The target was Structural protein 2.

Target sequence: MKKEDFKFDFKALERMEDNGIYFGDLNERDYHSLALFFWACSPKYTLDEILGALIGGLLPVTVAELMEQLVDETKKAIALTAKK

Starting binder sequence: SYKPTIEAYFLLMLVVPTKQLIKKHARQAENFVKKVIRQSKDPEEKRLLKQILKAIKKVLKKADESDDVDEIKEVVQEQFDKVKKILEKIN

Co-folded model of the target and the binder:
Amino acid sequence: MKKEDFKFDFKALERMEDNGIYFGDLNERDYHSLALFFWACSPKYTLDEILGALIGGLLPVTVAELMEQLVDETKKAIALTAKK
Amino acid sequence: SYKPTIEAYFLLMLVVPTKQLIKKHARQAENFVKKVIRQSKDPEEKRLLKQILKAIKKVLKKADESDDVDEIKEVVQEQFDKVKKILEKIN
Repeated sequence: MKKEDFKFDFKALERMEDNGIYFGDLNERDYHSLALFFWACSPKYTLDEILGALIGGLLPVTVAELMEQLVDETKKAIALTAKK
Repeated sequence: SYKPTIEAYFLLMLVVPTKQLIKKHARQAENFVKKVIRQSKDPEEKRLLKQILKAIKKVLKKADESDDVDEIKEVVQEQFDKVKKILEKIN
């Protein structure tokens, strides 16, 4: 599993919400919800692969790092609209 | 850390095209901050987080009073500037 295969962009946000997952509601003790969150950010991997890596402590990224990616993505989108 | 999550909600409120989406993200931010307040063991952190909660409630109030997305976003930006300063005070 490679760190660069995980992206929290607007497509990931859509996948997450389509599956009933909201990044503000994540619970560390709910492995299924956490796996869906990371899976939404990783189109290369299956949910089973993500769940296995989560349980095994082998995920190359953290929730905080992915949240920083969404922050950066959203700042870029705002900058583009400000040129209007 | 919860700081990027709070920041993400405010940025999302600024990028979305409708007041319904602004209110959605504001309510999500409100619920998230309430959760962080409940989990905090530091009274100073709680005090600062309650100020952030108040900022979110001002956005929701403006969104209830106005149908003008740009007017609502002006309040979102004003409150976000205050929230960024508050977050700097939190360790």

All structures and outcomes described here were computed, not measured in an experiment.

## Variant 1: P4G/L11M

P4G/L11M ranked far lower than the starting design, which remained the template, the best design so far. Binder Pro4 had rested against target Met67 and Glu68, and binder Leu11 against target Val71, Thr74, Lys75 and Ile78, but the variant could not be placed reliably. Glycine may have loosened the first helix, or methionine may have fitted less snugly; the two effects could not be separated.

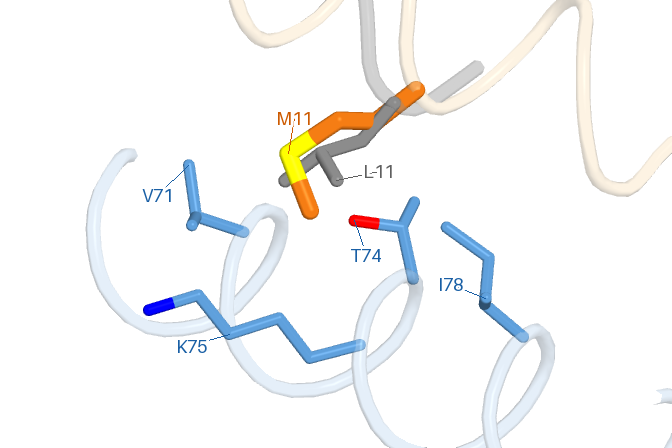
L11M is shown with the old side chain in gray, the new one in orange, and target Val71, Thr74, Lys75 and Ile78 in blue. The close-ups each come from a single predicted structure, whose polar contacts are dashed; some don't hold up in repeat predictions, and the text doesn't count them.

## Variant 2: T5L/K24Y

With T5L/K24Y, predicted affinity decreased sharply. In the template, Thr5 touched target Phe23, and Lys24, on the second helix, formed a salt bridge with target Glu17. No trustworthy complex emerged for the variant. Tyrosine cannot supply that charge pairing, but either substitution could have been responsible.

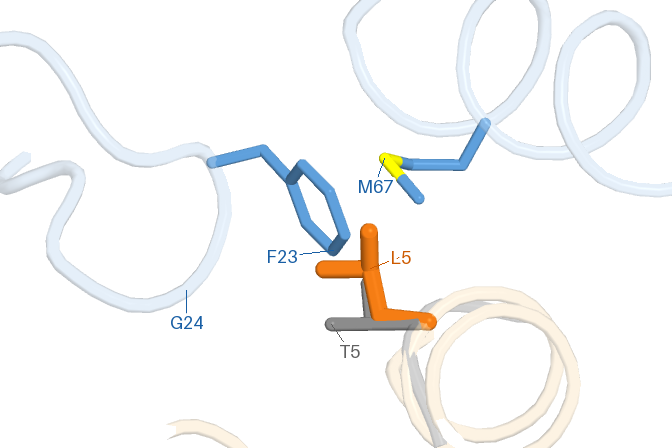
T5L is shown near target Phe23, Gly24 and Met67, with the variant laid onto the template's pose.

## Variant 3: T5I

T5I alone gave a poorer predicted binder. Ile5 kept the contact with target Phe23 and reached target Met67, while binder Pro4 lost its hold on that methionine. The larger side chain may simply have competed with its neighbor for the same surface.

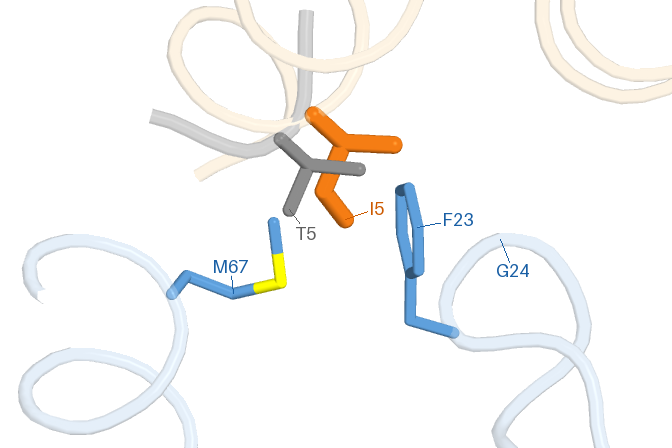
T5I is shown beside target Phe23, Gly24 and Met67.

## Variant 4: A8Q/L14F

A8Q/L14F underperformed badly in silico. Binder Ala8 had touched only target Phe23, whereas Gln8 also met Leu70 and Val71 and hydrogen-bonded to Thr74. Binder Phe14 lay against target Ile78, as leucine had. However, binder Pro4 left target Met67 and Glu68, and binder Glu7 left target Val71, suggesting that added bulk displaced the start of the helix.

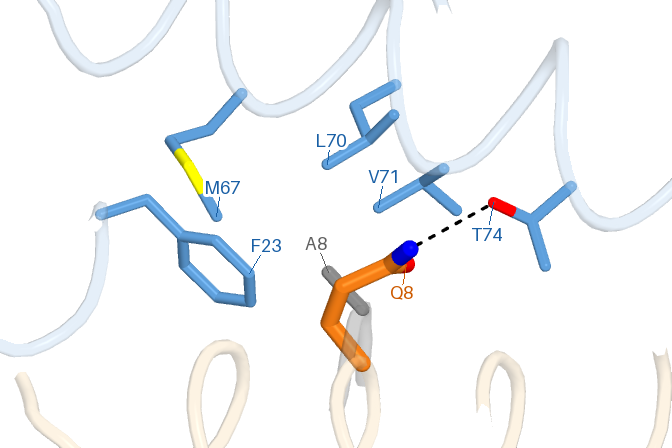
A8Q is shown among target Phe23, Met67, Leu70, Val71 and Thr74.

## Variant 5: E7F

Predicted affinity decreased greatly with E7F. Glu7, on the binder's first helix, had leaned on target Val71 and formed a salt bridge with target Lys75. The variant had no dependable placement, plausibly because an uncharged ring was a poor replacement for a carboxylate beside that lysine.

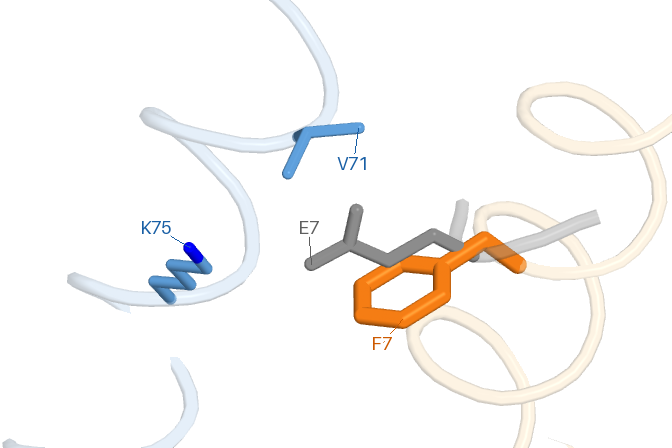
E7F is shown next to target Val71 and Lys75.

## Variant 6: L11S

L11S ranked lower than the template. Binder Leu11 had spanned target Val71, Thr74, Lys75 and Ile78, but serine reached only Thr74, to which it hydrogen-bonded. Binder Leu12 also gained contact with that threonine, while binder Glu7 lost target Val71 and Lys75. The new polar bond apparently did not repay the lost hydrophobic packing and salt bridge.

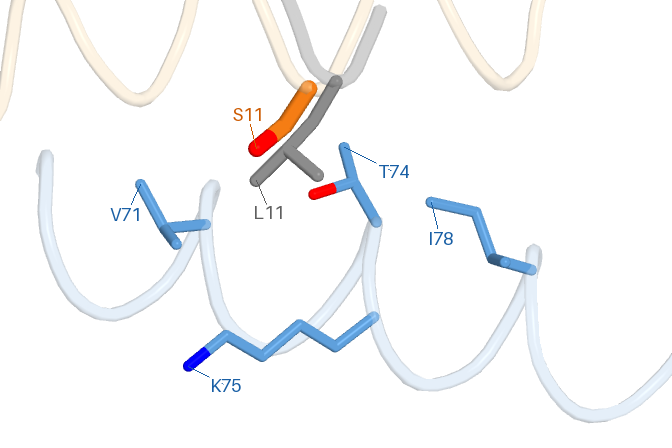
L11S is shown against target Val71, Thr74, Lys75 and Ile78.

## Variant 7: Y9F

Y9F was a far poorer predicted binder. The ring still sat against Phe23 and Gly24 in a target loop, but without the hydroxyl it could not hydrogen-bond to the Gly24 backbone. Binder Gln28 gained a contact with target Tyr22. So large a penalty for removing one oxygen suggested that the hydrogen bond helped anchor the binder to this loop.

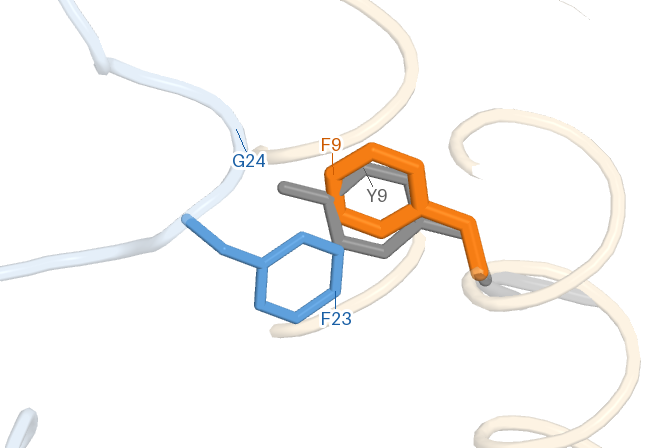
Y9F is shown with target Phe23 and Gly24.

## Variant 8: A8L/L11T

A8L/L11T brought a large decrease in predicted affinity. Binder Leu8 reached beyond target Phe23 to Met67, Leu70 and Val71, while binder Thr11 traded leucine's broad packing for a hydrogen bond to target Thr74. Other contacts appeared, including a salt bridge from binder Lys35 to target Asp25, yet binder Pro4 and Glu7 lost their packing, as in variant 4. Crowding at position 8 could explain both results, although neither variant isolated it.

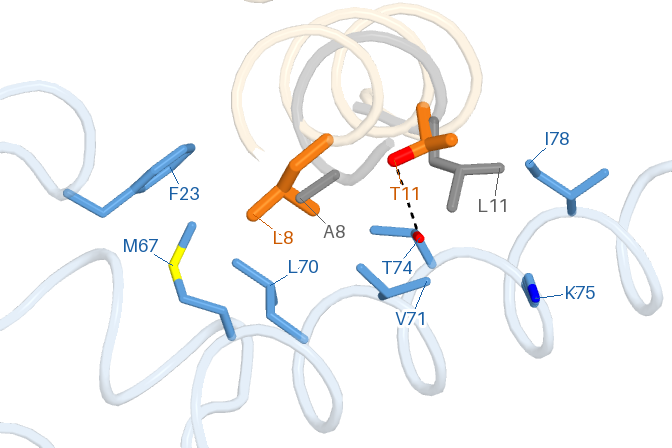
A8L/L11T is shown with target Phe23, Met67, Leu70, Val71, Thr74, Lys75 and Ile78.

## Variant 9: P17E

P17E outperformed the starting design in silico and became the template. Position 17 lay in a binder loop, where neither proline nor glutamate made lasting contact with the target. The contacts therefore did not explain the gain.

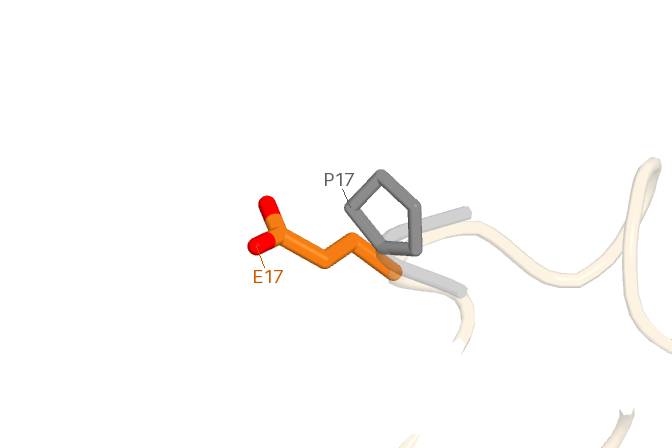
P17E is shown with no target residue near enough to draw.

## Variant 10: E7L/F32Q

Against the new template, E7L/F32Q ranked far lower. Leucine removed the charge that had paired binder Glu7 with target Lys75, and glutamine replaced the second-helix ring that had covered target Gly24. The variant's position on the target was uncertain, and either loss, or both, could have been the cause.

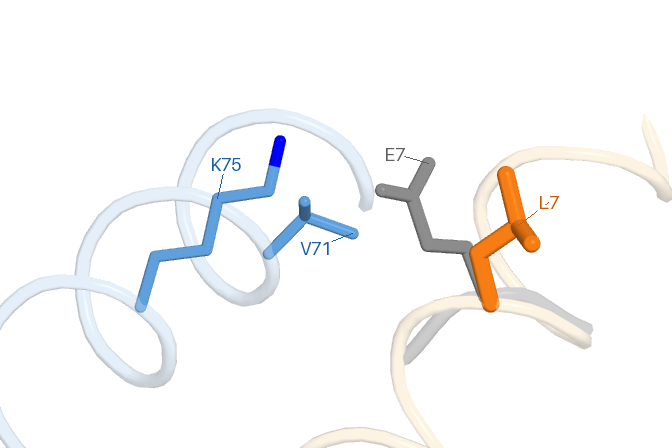
E7L is shown near target Val71 and Lys75, with the variant superimposed on the template's pose.

## Variant 11: F32L

F32L underperformed by a wide margin in silico. Leucine only grazed target Gly24, and binder Lys35 lost its hydrogen bond to that residue's backbone. Binder Pro4 also left target Met67 and Glu68, although binder Ala8 gained contact with target Phe23. Glycine leaves the backbone exposed, and a flat aromatic ring probably covered it better than a branched side chain could.

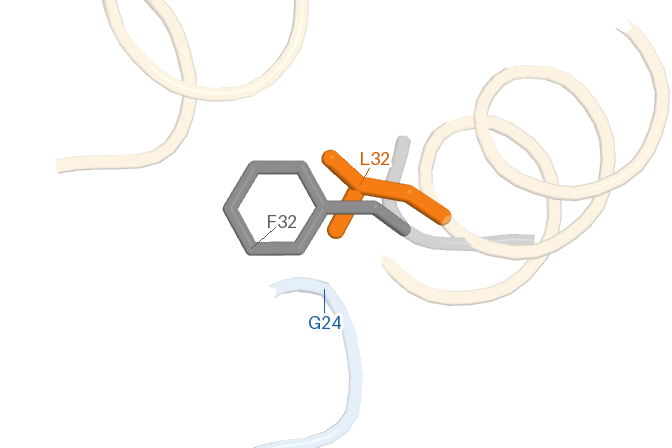
F32L is shown beside target Gly24.

## Variant 12: K35L

K35L produced a much poorer predicted binder. From the binder's second helix, Lys35 had hydrogen-bonded to the backbone of target Gly24 and Leu26. Leucine's side chain cannot donate such bonds, which may be why no convincing bound arrangement was found.

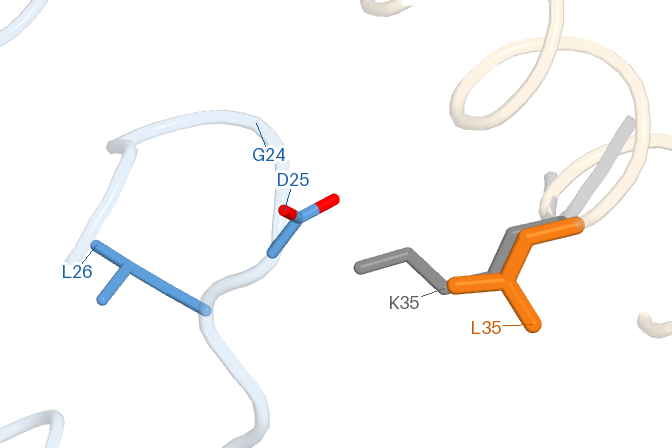
K35L is shown with target Gly24, Asp25 and Leu26.

## Variant 13: P4I

Predicted affinity increased with P4I, which joined P17E in the template. Ile4 kept proline's contacts with target Met67 and Glu68 and extended to Val71, and binder Ala8 gained contact with target Phe23. Fuller hydrophobic coverage of the target helix seemed to outweigh the losses: binder Thr5, Glu7 and Lys35 parted from target Met67, Val71 and Leu26, respectively.

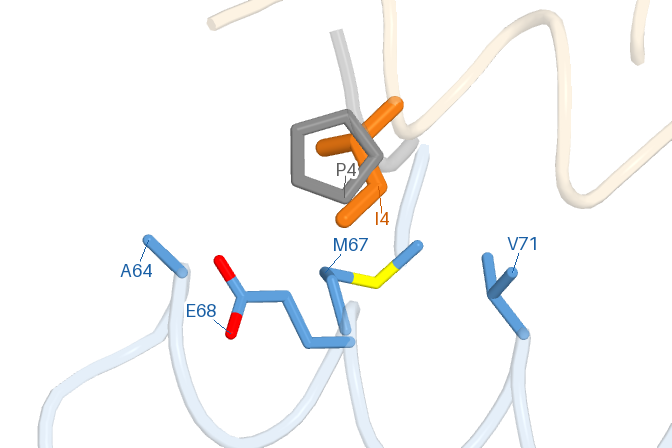
P4I is shown against target Ala64, Met67, Glu68 and Val71.

## Variant 14: K24R

K24R ranked lower than the updated template. Arginine formed a salt bridge with target Glu17 just as lysine had, so the contacts offered no explanation. Preserving a charge did not guarantee an equivalent design.

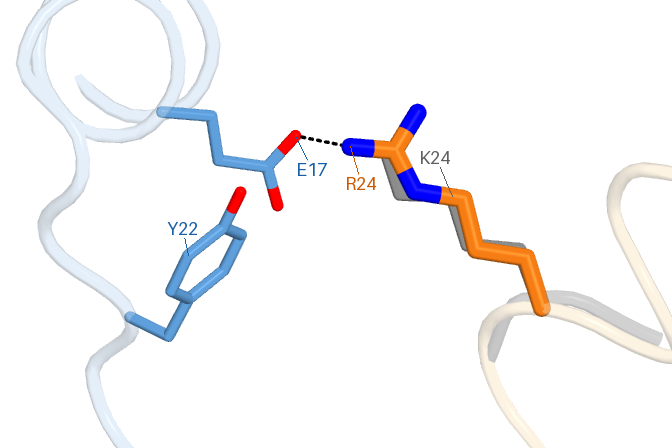
K24R is shown near target Glu17 and Tyr22.

## Variant 15: T5H/H25R

T5H/H25R was a better predicted binder, and both substitutions were carried forward. Binder His5 kept threonine's contact with target Phe23, hydrogen-bonded to its backbone and also touched target Met67. On the binder's second helix, Arg25 formed a salt bridge with target Glu17, where histidine had had no stable partner. Either addition could have helped, and neither was tested alone.

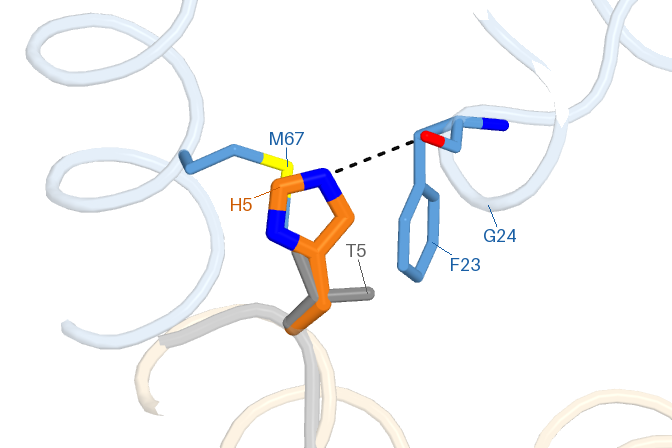
T5H is shown with target Phe23, Gly24 and Met67.

## Variant 16: K24Y

K24Y left predicted affinity essentially unchanged, and the template kept Lys24. Tyrosine gave up the salt bridge and only brushed target Glu17 and Tyr22. Binder Arg25 now also paired with that glutamate, which may have made the lysine dispensable, a backup that variant 2 had lacked.

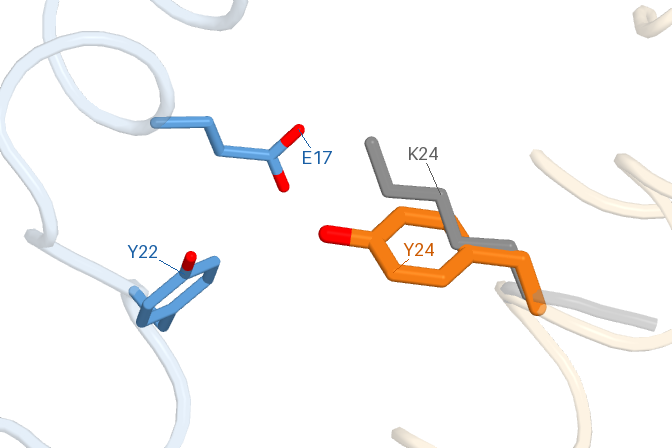
K24Y is shown beside target Glu17 and Tyr22.

## Variant 17: E7H

E7H underperformed the template in silico. Binder Glu7 had paired with target Lys75, whereas histidine made only glancing contact with that lysine and target Val71. Histidine is polar but offers no negative charge, so the missing salt bridge was the likely cost.

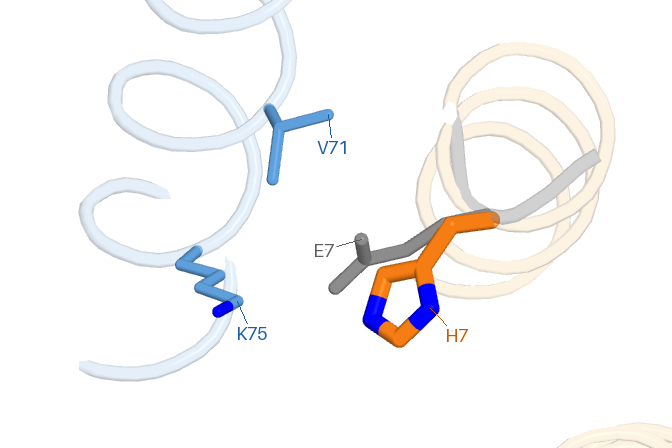
E7H is shown next to target Val71 and Lys75.

## Variant 18: E7R

With E7R, predicted affinity decreased steeply. Binder Arg7 formed a salt bridge with target Glu68 in place of the one with target Lys75. The two pairings were apparently not interchangeable, perhaps because arginine also brought a positive charge near the lysine.

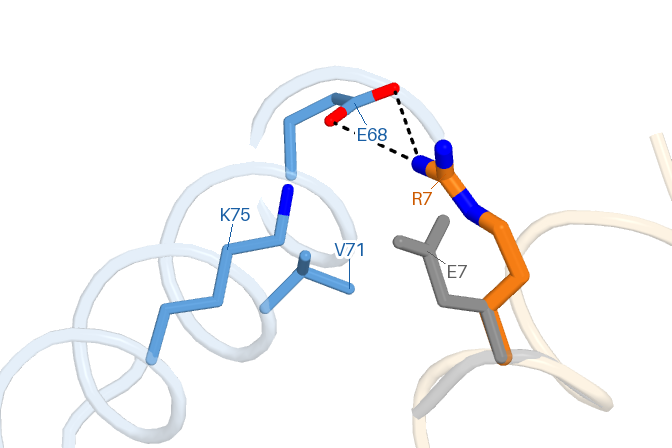
E7R is shown among target Glu68, Val71 and Lys75.

## The final design

The best design was variant 15, carrying P4I/T5H/P17E/H25R. It ranked far higher than the starting design, and its interface was predicted with confidence.

Final binder sequence: SYKIHIEAYFLLMLVVETKQLIKKRARQAENFVKKVIRQSKDPEEKRLLKQILKAIKKVLKKADESDDVDEIKEVVQEQFDKVKKILEKIN

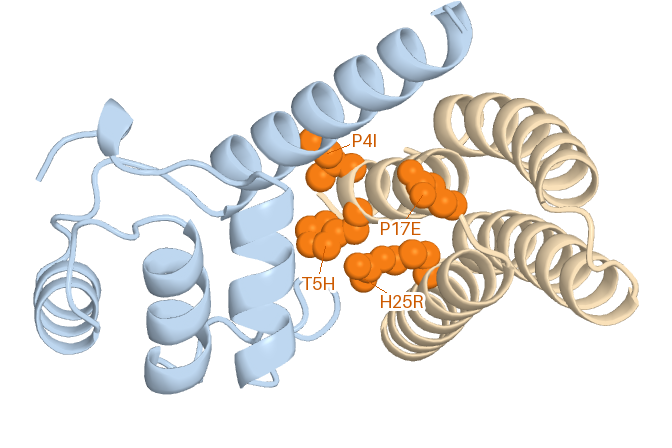
The whole final complex is shown with the target in pale blue, the binder in pale orange, and side chains that differ from the start as orange spheres.

## What this target wants from a binder

Along the target's helical surface from Met67 to Ile78, the predictions favored hydrophobic side chains on the binder's first helix, notably isoleucine at position 4 and leucine at 11. Binder Leu12, Leu14 and Val15 completed the nonpolar face, though none was changed on its own. Glutamate at binder position 7, facing target Lys75, ranked above every replacement tried.

At the target loop around Phe23 and Gly24, the predictions favored aromatic packing and hydrogen bonds to the backbone, supplied by the binder's Tyr9, Phe32 and Lys35. Binder His5 at this loop and Arg25 opposite target Glu17 were favored as a pair. With Arg25 present, binder position 24 tolerated tyrosine. Glutamate at binder position 17 helped for reasons the contacts did not reveal.

The predictions argued against removing or reversing the binder's charge at position 7, shrinking Leu11 to a polar residue, or giving up the Tyr9 hydroxyl, the Phe32 ring or the Lys35 amine. Arginine at 24 was also disfavored and, less certainly, so was bulk in place of Ala8. New contacts often failed to compensate when these established ones were disturbed.